# Fitting a minibinder to a strand edge of a sporulation-control protein

The binder covers a stretch of β-sheet on the sporulation-control protein of Aliicoccus persicus, whose sequence here may represent a single domain. The first strand of this 89-residue minibinder pairs with a strand near the target's C-terminus, while its second helix rests on a neighbouring, largely hydrophobic patch. All structures and binding outcomes described here come from computation, not experiment.

Target: MYTYLQCNIPGLSLLIEGETNTIELGVPIKGIIEFNSSAQDVTINKLDISLMGVREKGRALKLDRFNVNHSVEIEPNSLLKYPFKMMVDKSKFNINMIVEFDVRINTSIGDFESSSTFVHVLREETQ

Starting binder: NENLDVSLKIQRTPFKNGGEITKDLKVEAEVIDKEDPDKKKTGVVKLPRGYRMSKEQAKEILEELKNQGFSEEELDLLEKLIDLYIKLQ

The predicted pose of the binder on its target:
Amino acid sequence: MYTYLQCNIPGLSLLIEGETNTIELGVPIKGIIEFNSSAQDVTINKLDISLMGVREKGRALKLDRFNVNHSVEIEPNSLLKYPFKMMVDKSKFNINMIVEFDVRINTSIGDFESSSTFVHVLREETQ
Amino acid sequence: NENLDVSLKIQRTPFKNGGEITKDLKVEAEVIDKEDPDKKKTGVVKLPRGYRMSKEQAKEILEELKNQGFSEEELDLLEKLIDLYIKLQ
Repeated sequence: MYTYLQCNIPGLSLLIEGETNTIELGVPIKGIIEFNSSAQDVTINKLDISLMGVREKGRALKLDRFNVNHSVEIEPNSLLKYPFKMMVDKSKFNINMIVEFDVRINTSIGDFESSSTFVHVLREETQ
Repeated sequence: NENLDVSLKIQRTPFKNGGEITKDLKVEAEVIDKEDPDKKKTGVVKLPRGYRMSKEQAKEILEELKNQGFSEEELDLLEKLIDLYIKLQ
């Protein structure tokens, strides 16, 4: 498992892990979202994870979204795991694209945002 | 360079309720020699007060990676990725 994003605030740790070290368009992205609570009760009211493709021209593309729009209670000192799968439309493949996870989470102990941007040399086809 | 794979992972430190934005960035660089994958290089640079990466911070990242043992050829490739990130952030 590869760390896609780690986000720690007092009372709650969020970890997003994936099965692949790189994110390739047209390949399903599978992994686990982990919430690890500390010594207090935490309610997750909303979780929104967007996979974004950033291009040189135009607006960033939302490639897929994983969300939980209902309240989930996490007991103190406990771990909650959500398997996730993001389906990326292969027709949107771009060899110069930057890929970013954008996370927004609303909880009983606070709201926060985080992002993790993957920048790599995409393979170019030689003319 | 055609034998080198380079990548960056840039993560913003999360900010707490109230919209306060942390200013720390974590930059992780990786260079893999395709002919000898066991010789991969990794480097980590943390940037205080860096919500958005500036050109000045990009120079600091590259200088720190140089101090961590990245070659000039590797740094040239990484600079291209940093420039792309700055353009599109």

At the outset, binder L8, I10, R12 and N17 make backbone hydrogen bonds with target V119, T117, S115 and D111. From the helix, binder L81 and Y85 lie against target V119, and binder L88 reaches target V54, R55, E56 and I98. Each variant is compared with its parent, the best design up to that point.

## 1. K9I + Q11N

Predicted binding for K9I + Q11N is equivalent to the parent's. Both positions lie on the binder's first strand. Isoleucine gives up the lysine's hydrogen bond to the backbone of target T3, keeps contact with F118, and reaches Y4 and N21. The shorter asparagine loses the bond to the backbone of target Q6 and only grazes the surface. Gains and losses may cancel, and the parent stays.

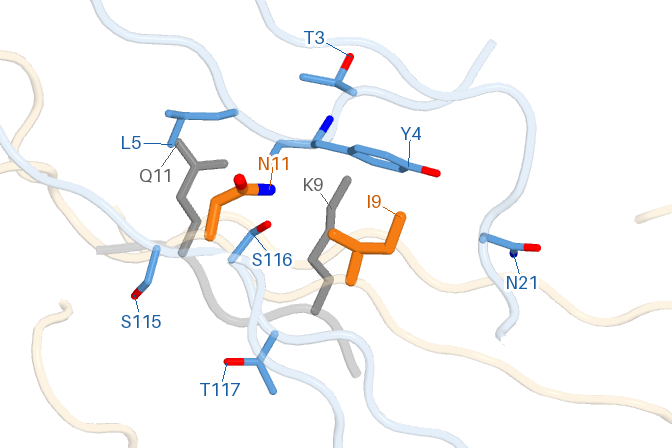
K9I + Q11N beside target T3, Y4, L5, N21 and S115–T117, with old side chains gray, new ones orange and target residues blue. The close-ups each come from a single predicted structure, whose polar contacts are dashed; the description keeps to bonds found in a majority of the models.

## 2. V6A + Q11N

V6A + Q11N is predicted to bind more tightly than the parent. This time binder N11 hydrogen-bonds to target S116, a reasonable partner for a short amide. Alanine, early in the same strand, loses the valine's packing and backbone bond with target V121, while binder L84 gains contact with target N96. Neither mutation can be credited alone, and both are carried forward.

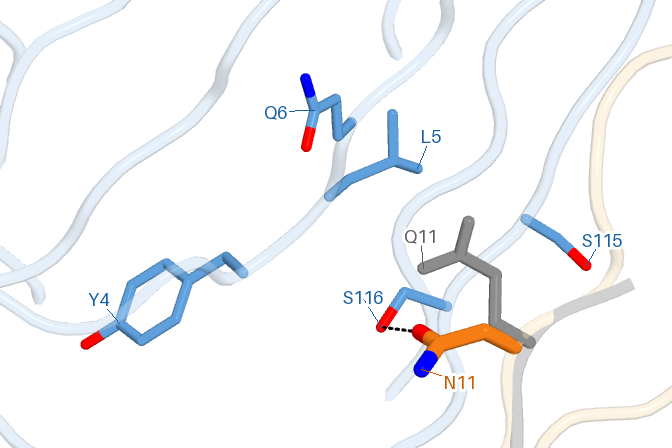
Q11N with target Y4, L5, Q6, S115 and S116.

## 3. R12Q + K16L

R12Q + K16L seems to diminish the modelled affinity. Glutamine preserves the strand pairing but loses the arginine's salt bridge to target E100 and its additional hydrogen bond to S115. Further along the strand, leucine contacts target F112 where lysine touched G110. The lost polar contacts could matter, but so could the leucine. Both mutations are dropped.

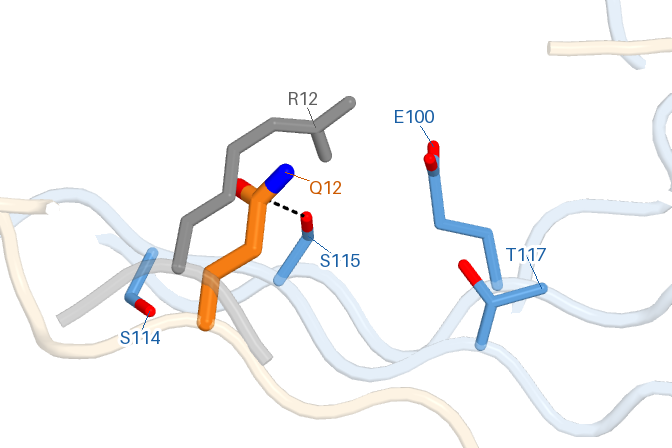
R12Q with target E100, S114, S115 and T117.

## 4. K9I + G50A

The computed outcome for K9I + G50A is negative for binding. Here isoleucine sits loosely, losing the lysine's bond to target T3 and its packing against Y4 and F118. The bond from binder N11 to target S116 also disappears. Position 50, in a binder loop, has no stable contact before or after. Hydrophobicity at position 9 apparently offers little unless the side chain is seated, and the parent stays.

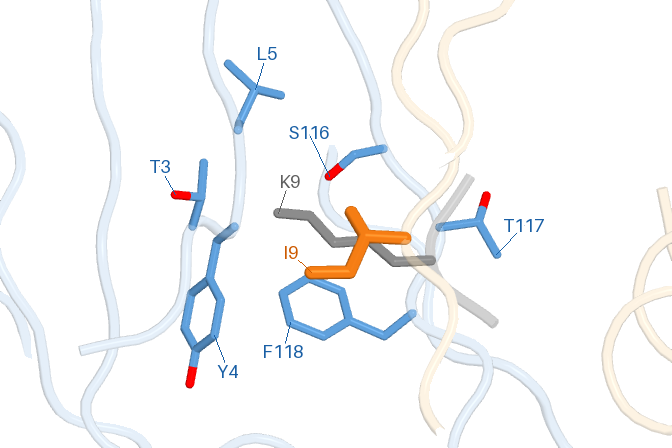
K9I with target T3–L5 and S116–F118.

## 5. R12H + L88Q

Binding of R12H + L88Q is predicted to be far worse, and the variant is discarded. No reliable complex emerges, so new contacts cannot be read. The mutations remove the arginine that pairs with target E100 and put a polar amide where leucine covered target V54 and I98. Disturbing strand and helix together may be too much.

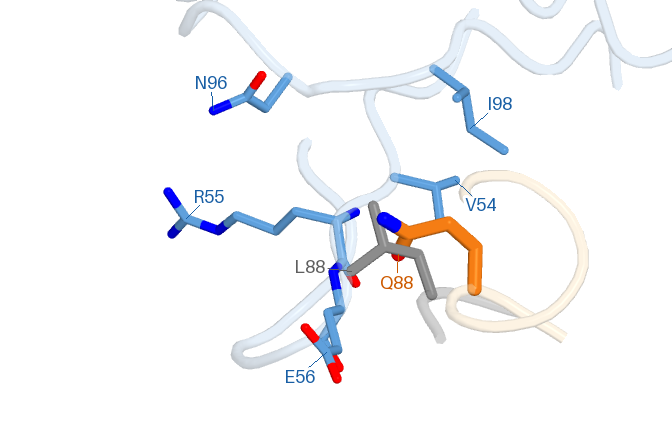
L88Q with target V54, R55, E56, N96 and I98.

## 6. I10M + L84R

I10M + L84R likely binds much more weakly, by prediction, and is also set aside. Again the binder's placement is uncertain. In the parent, binder I10 pairs with target T117, and helical L84 touches target N96. Methionine favors strands less than β-branched isoleucine does, and arginine brings charge near the hydrophobic patch. Either could be responsible.

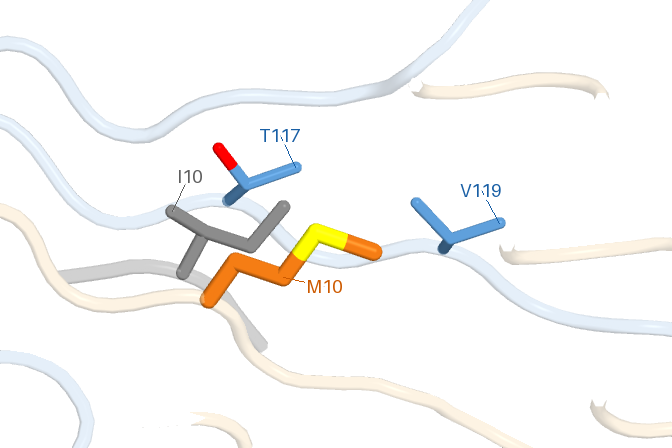
I10M with target T117 and V119.

## 7. D24L + L88F

D24L + L88F appears to enhance predicted affinity, and becomes the parent. Phenylalanine meets the same target residues as leucine did: V54, R55, E56 and I98. Its broader ring plausibly covers them more fully. Binder N11 meanwhile trades target S116 for the backbones of Q6 and S115. Position 24, on the binder's second strand, has no stable target contact, although an indirect contribution remains possible.

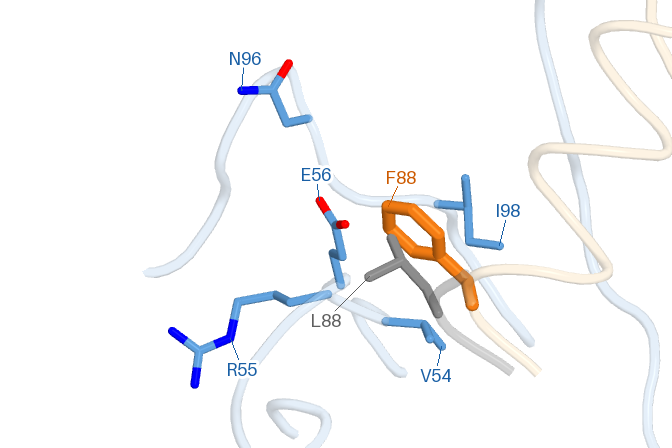
L88F with target V54, R55, E56, N96 and I98.

## 8. K9I + P14K

For K9I + P14K, the computed effect on binding is positive. Proline touched target C7, I9 and F112, but has no amide hydrogen to offer a neighbouring strand. Lysine makes both a backbone hydrogen bond and a salt bridge with target E113. The binder shifts, and its I9 settles against target Y2, N21 and F118. Since K9I brought no gain in its earlier pairings, I suspect that replacing the proline helps it fit. Both mutations are kept.

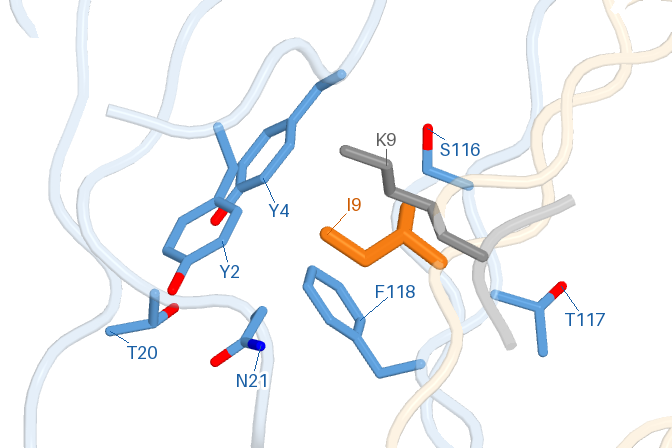
K9I with target Y2, Y4, T20, N21 and S116–F118.

## 9. K26P + Y51K

The prediction for K26P + Y51K is much worse binding, so the parent stays. Binder K26 only brushed target T3, and neither replacement contacts the target steadily. Yet binder I9 loses target Y2, and binder K14 loses its salt bridge. A proline within the second strand, or the loss of a loop aromatic, may distort the fold supporting the interface.

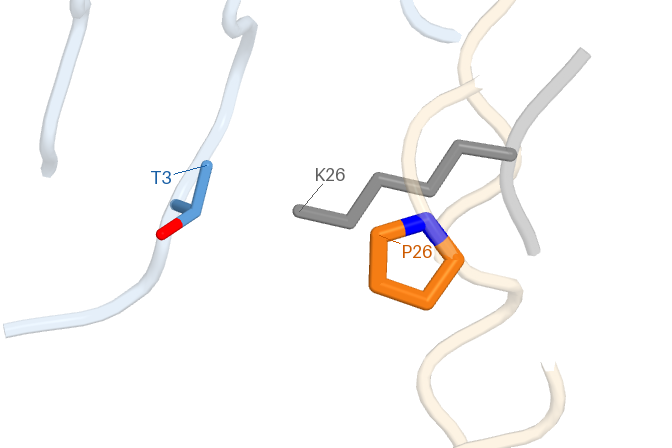
K26P with target T3.

## 10. K26Y + K40R

K26Y + K40R is predicted to be on par with the parent and is not retained. Tyrosine rests on target T3, while arginine, in a binder loop, remains as marginal to target Y2 as lysine was. Binder R12 loses hydrogen bonds to target S114 and S115, perhaps offsetting the added packing. Position 26 evidently need not be lysine.

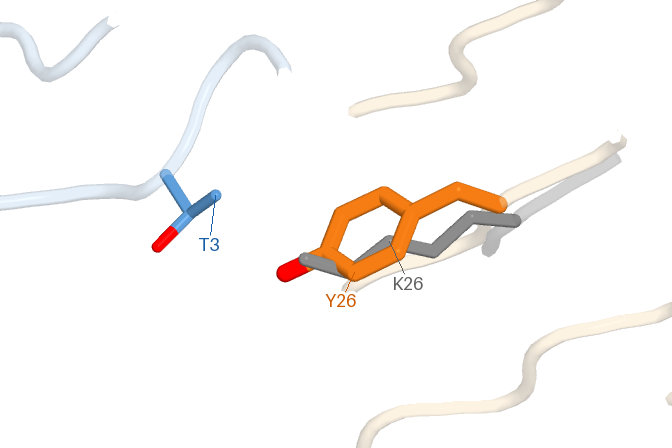
K26Y with target T3.

## 11. S7T + F88Q

S7T + F88Q seems to cut modelled affinity sharply, and is dropped. On the first strand, threonine keeps the serine's hydrogen bond to target N21 and adds packing against N21 and H120. Glutamine retains only target I98, leaving V54, R55 and E56. That loss is the likelier cause, particularly as both variants with glutamine here fare very badly.

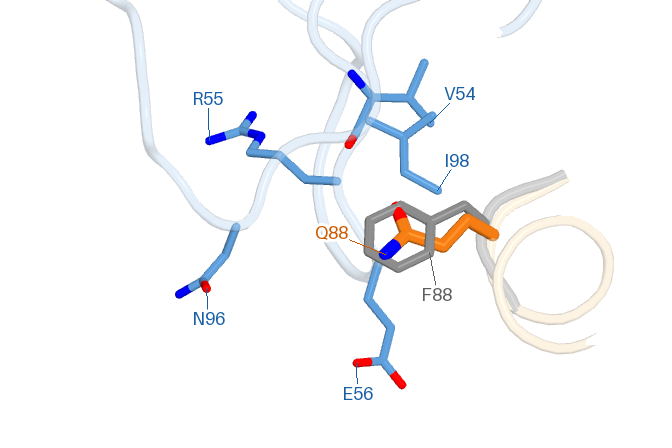
F88Q with target V54, R55, E56, N96 and I98.

## 12. E30R + Y85F

The calculation for E30R + Y85F comes out negative for binding. Glutamate on the binder's second strand hydrogen-bonded to target Y2 and N21, whereas arginine, a poor acceptor, hardly engages either. Nearby, binder S7 and I9 also lose target N21. Phenylalanine preserves the tyrosine's packing on target T117 and V119, so position 30 looks more suspect, though the missing hydroxyl could count. The parent stays.

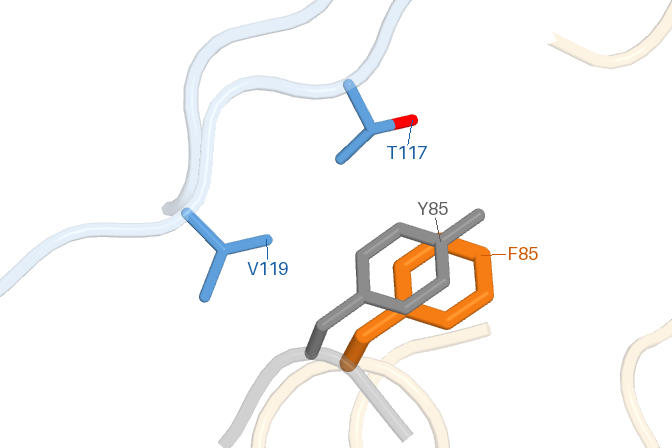
Y85F with target T117 and V119.

## 13. E28S + G50A

E28S + G50A is predicted to bind better, and both mutations are carried forward. Serine, on the second strand, gives up the glutamate's faint contact with target Y2 and T3, and A50 remains off the interface. Binder F15 gains target D111, but the salt bridge from binder K14 to target E113 disappears. These contacts do not explain the improvement.

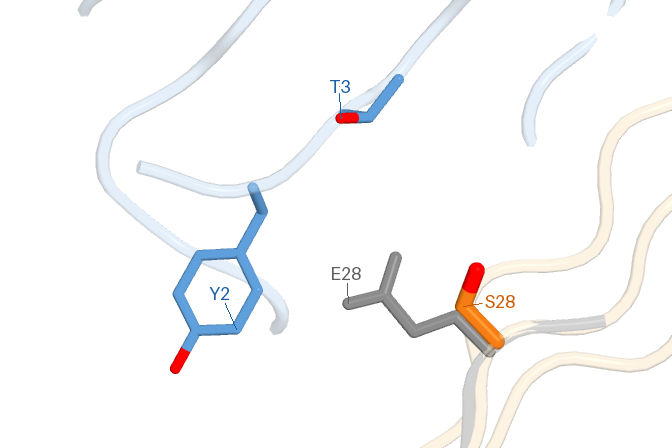
E28S with target Y2 and T3.

## 14. D5N + R12Q

In the model, D5N + R12Q likely binds about as well as the parent, which stays. Near the start of the binder's first strand, a salt bridge to target R123 becomes a hydrogen bond. Glutamine keeps the backbone bonds to target S114 and S115 and adds a bond to S115. In this parent, R12 has no salt bridge to lose, which may explain the tolerance.

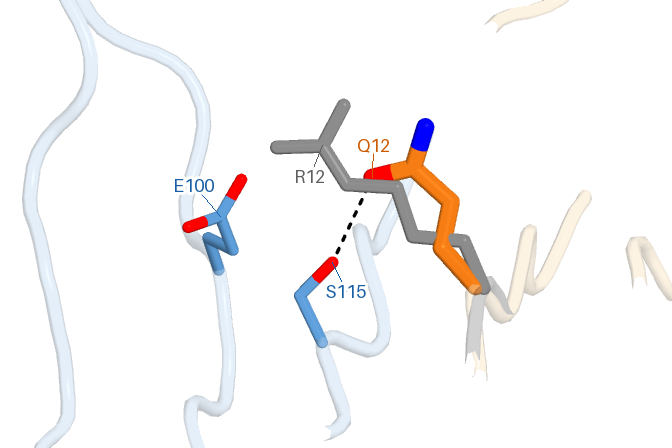
R12Q with target E100 and S115.

## 15. E30S + Y85L

E30S + Y85L appears to lower predicted affinity greatly, and is discarded. Serine still bonds to target N21 but loses Y2. Leucine still touches target T117 and V119, though with less surface than an aromatic ring offers. Either reduction could matter, and a regained salt bridge between binder R12 and target E100 does not compensate.

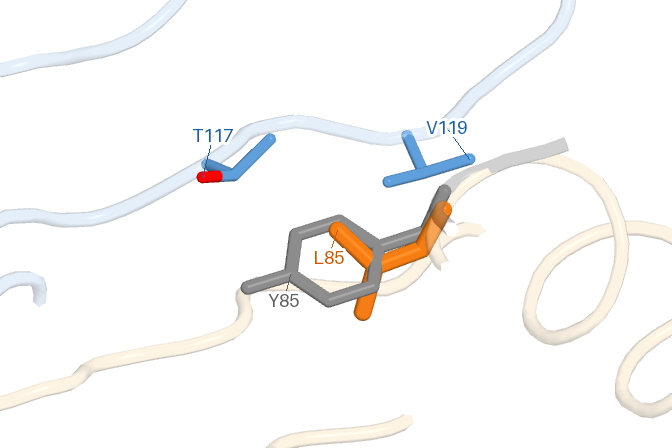
Y85L with target T117 and V119.

## 16. R12Y + Y85D

The computed outcome for R12Y + Y85D is strongly negative, and the parent stays. Tyrosine at position 12 maintains the backbone bonds to target S114 and S115. Aspartate, however, scarcely reaches target T117 and V119. Replacing a ring with a short, charged group beside nonpolar surface is the more plausible cause, though it is not tested alone.

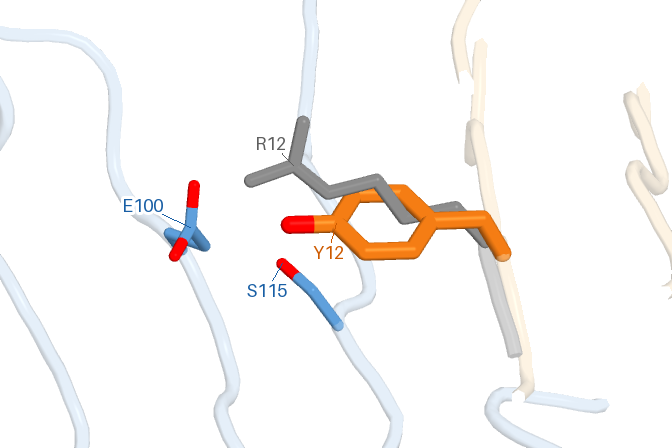
R12Y with target E100 and S115.

## The final design

The best design is variant 13, which carries V6A + K9I + Q11N + P14K + D24L + E28S + G50A + L88F. Its interface is modelled with confidence, and its predicted binding is far better than that of the starting design.

Final binder: NENLDASLIINRTKFKNGGEITKLLKVSAEVIDKEDPDKKKTGVVKLPRAYRMSKEQAKEILEELKNQGFSEEELDLLEKLIDLYIKFQ

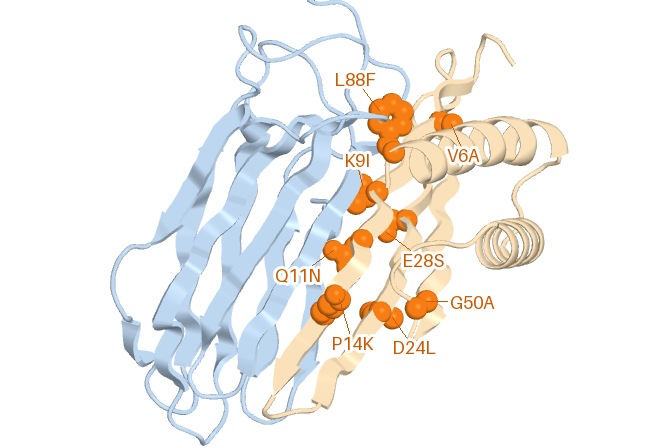
The final complex, with the target pale blue, the binder pale orange and side chains that differ from the start as orange spheres.

## What this target wants

The predictions favor a continuous partner strand, with binder positions 8, 10, 12, 14 and 16 making backbone bonds to target V119, T117, S115, E113 and D111. Along it, they favor a small polar residue at 7 for target N21, a well-seated hydrophobe at 9 against target Y2, Y4 and F118, and asparagine at 11 for target S114 and S116. Lysine is preferred to proline at 14, at least alongside isoleucine at 9. The charges at 5 and 12 appear dispensable in the final setting.

On the helix, the models prefer leucines at 81 and 84 and tyrosine at 85 around target V119, with phenylalanine at 88 over target V54, R55, E56 and I98. On the second strand, they favor glutamate at 30 for target Y2 and N21.

The changes to avoid, by prediction, are polar or charged replacements at 84, 85 and 88, a smaller side chain at 85, loss of the glutamate at 30, and proline within the second strand. Because every variant changes a pair of residues, these single-position preferences remain inferences.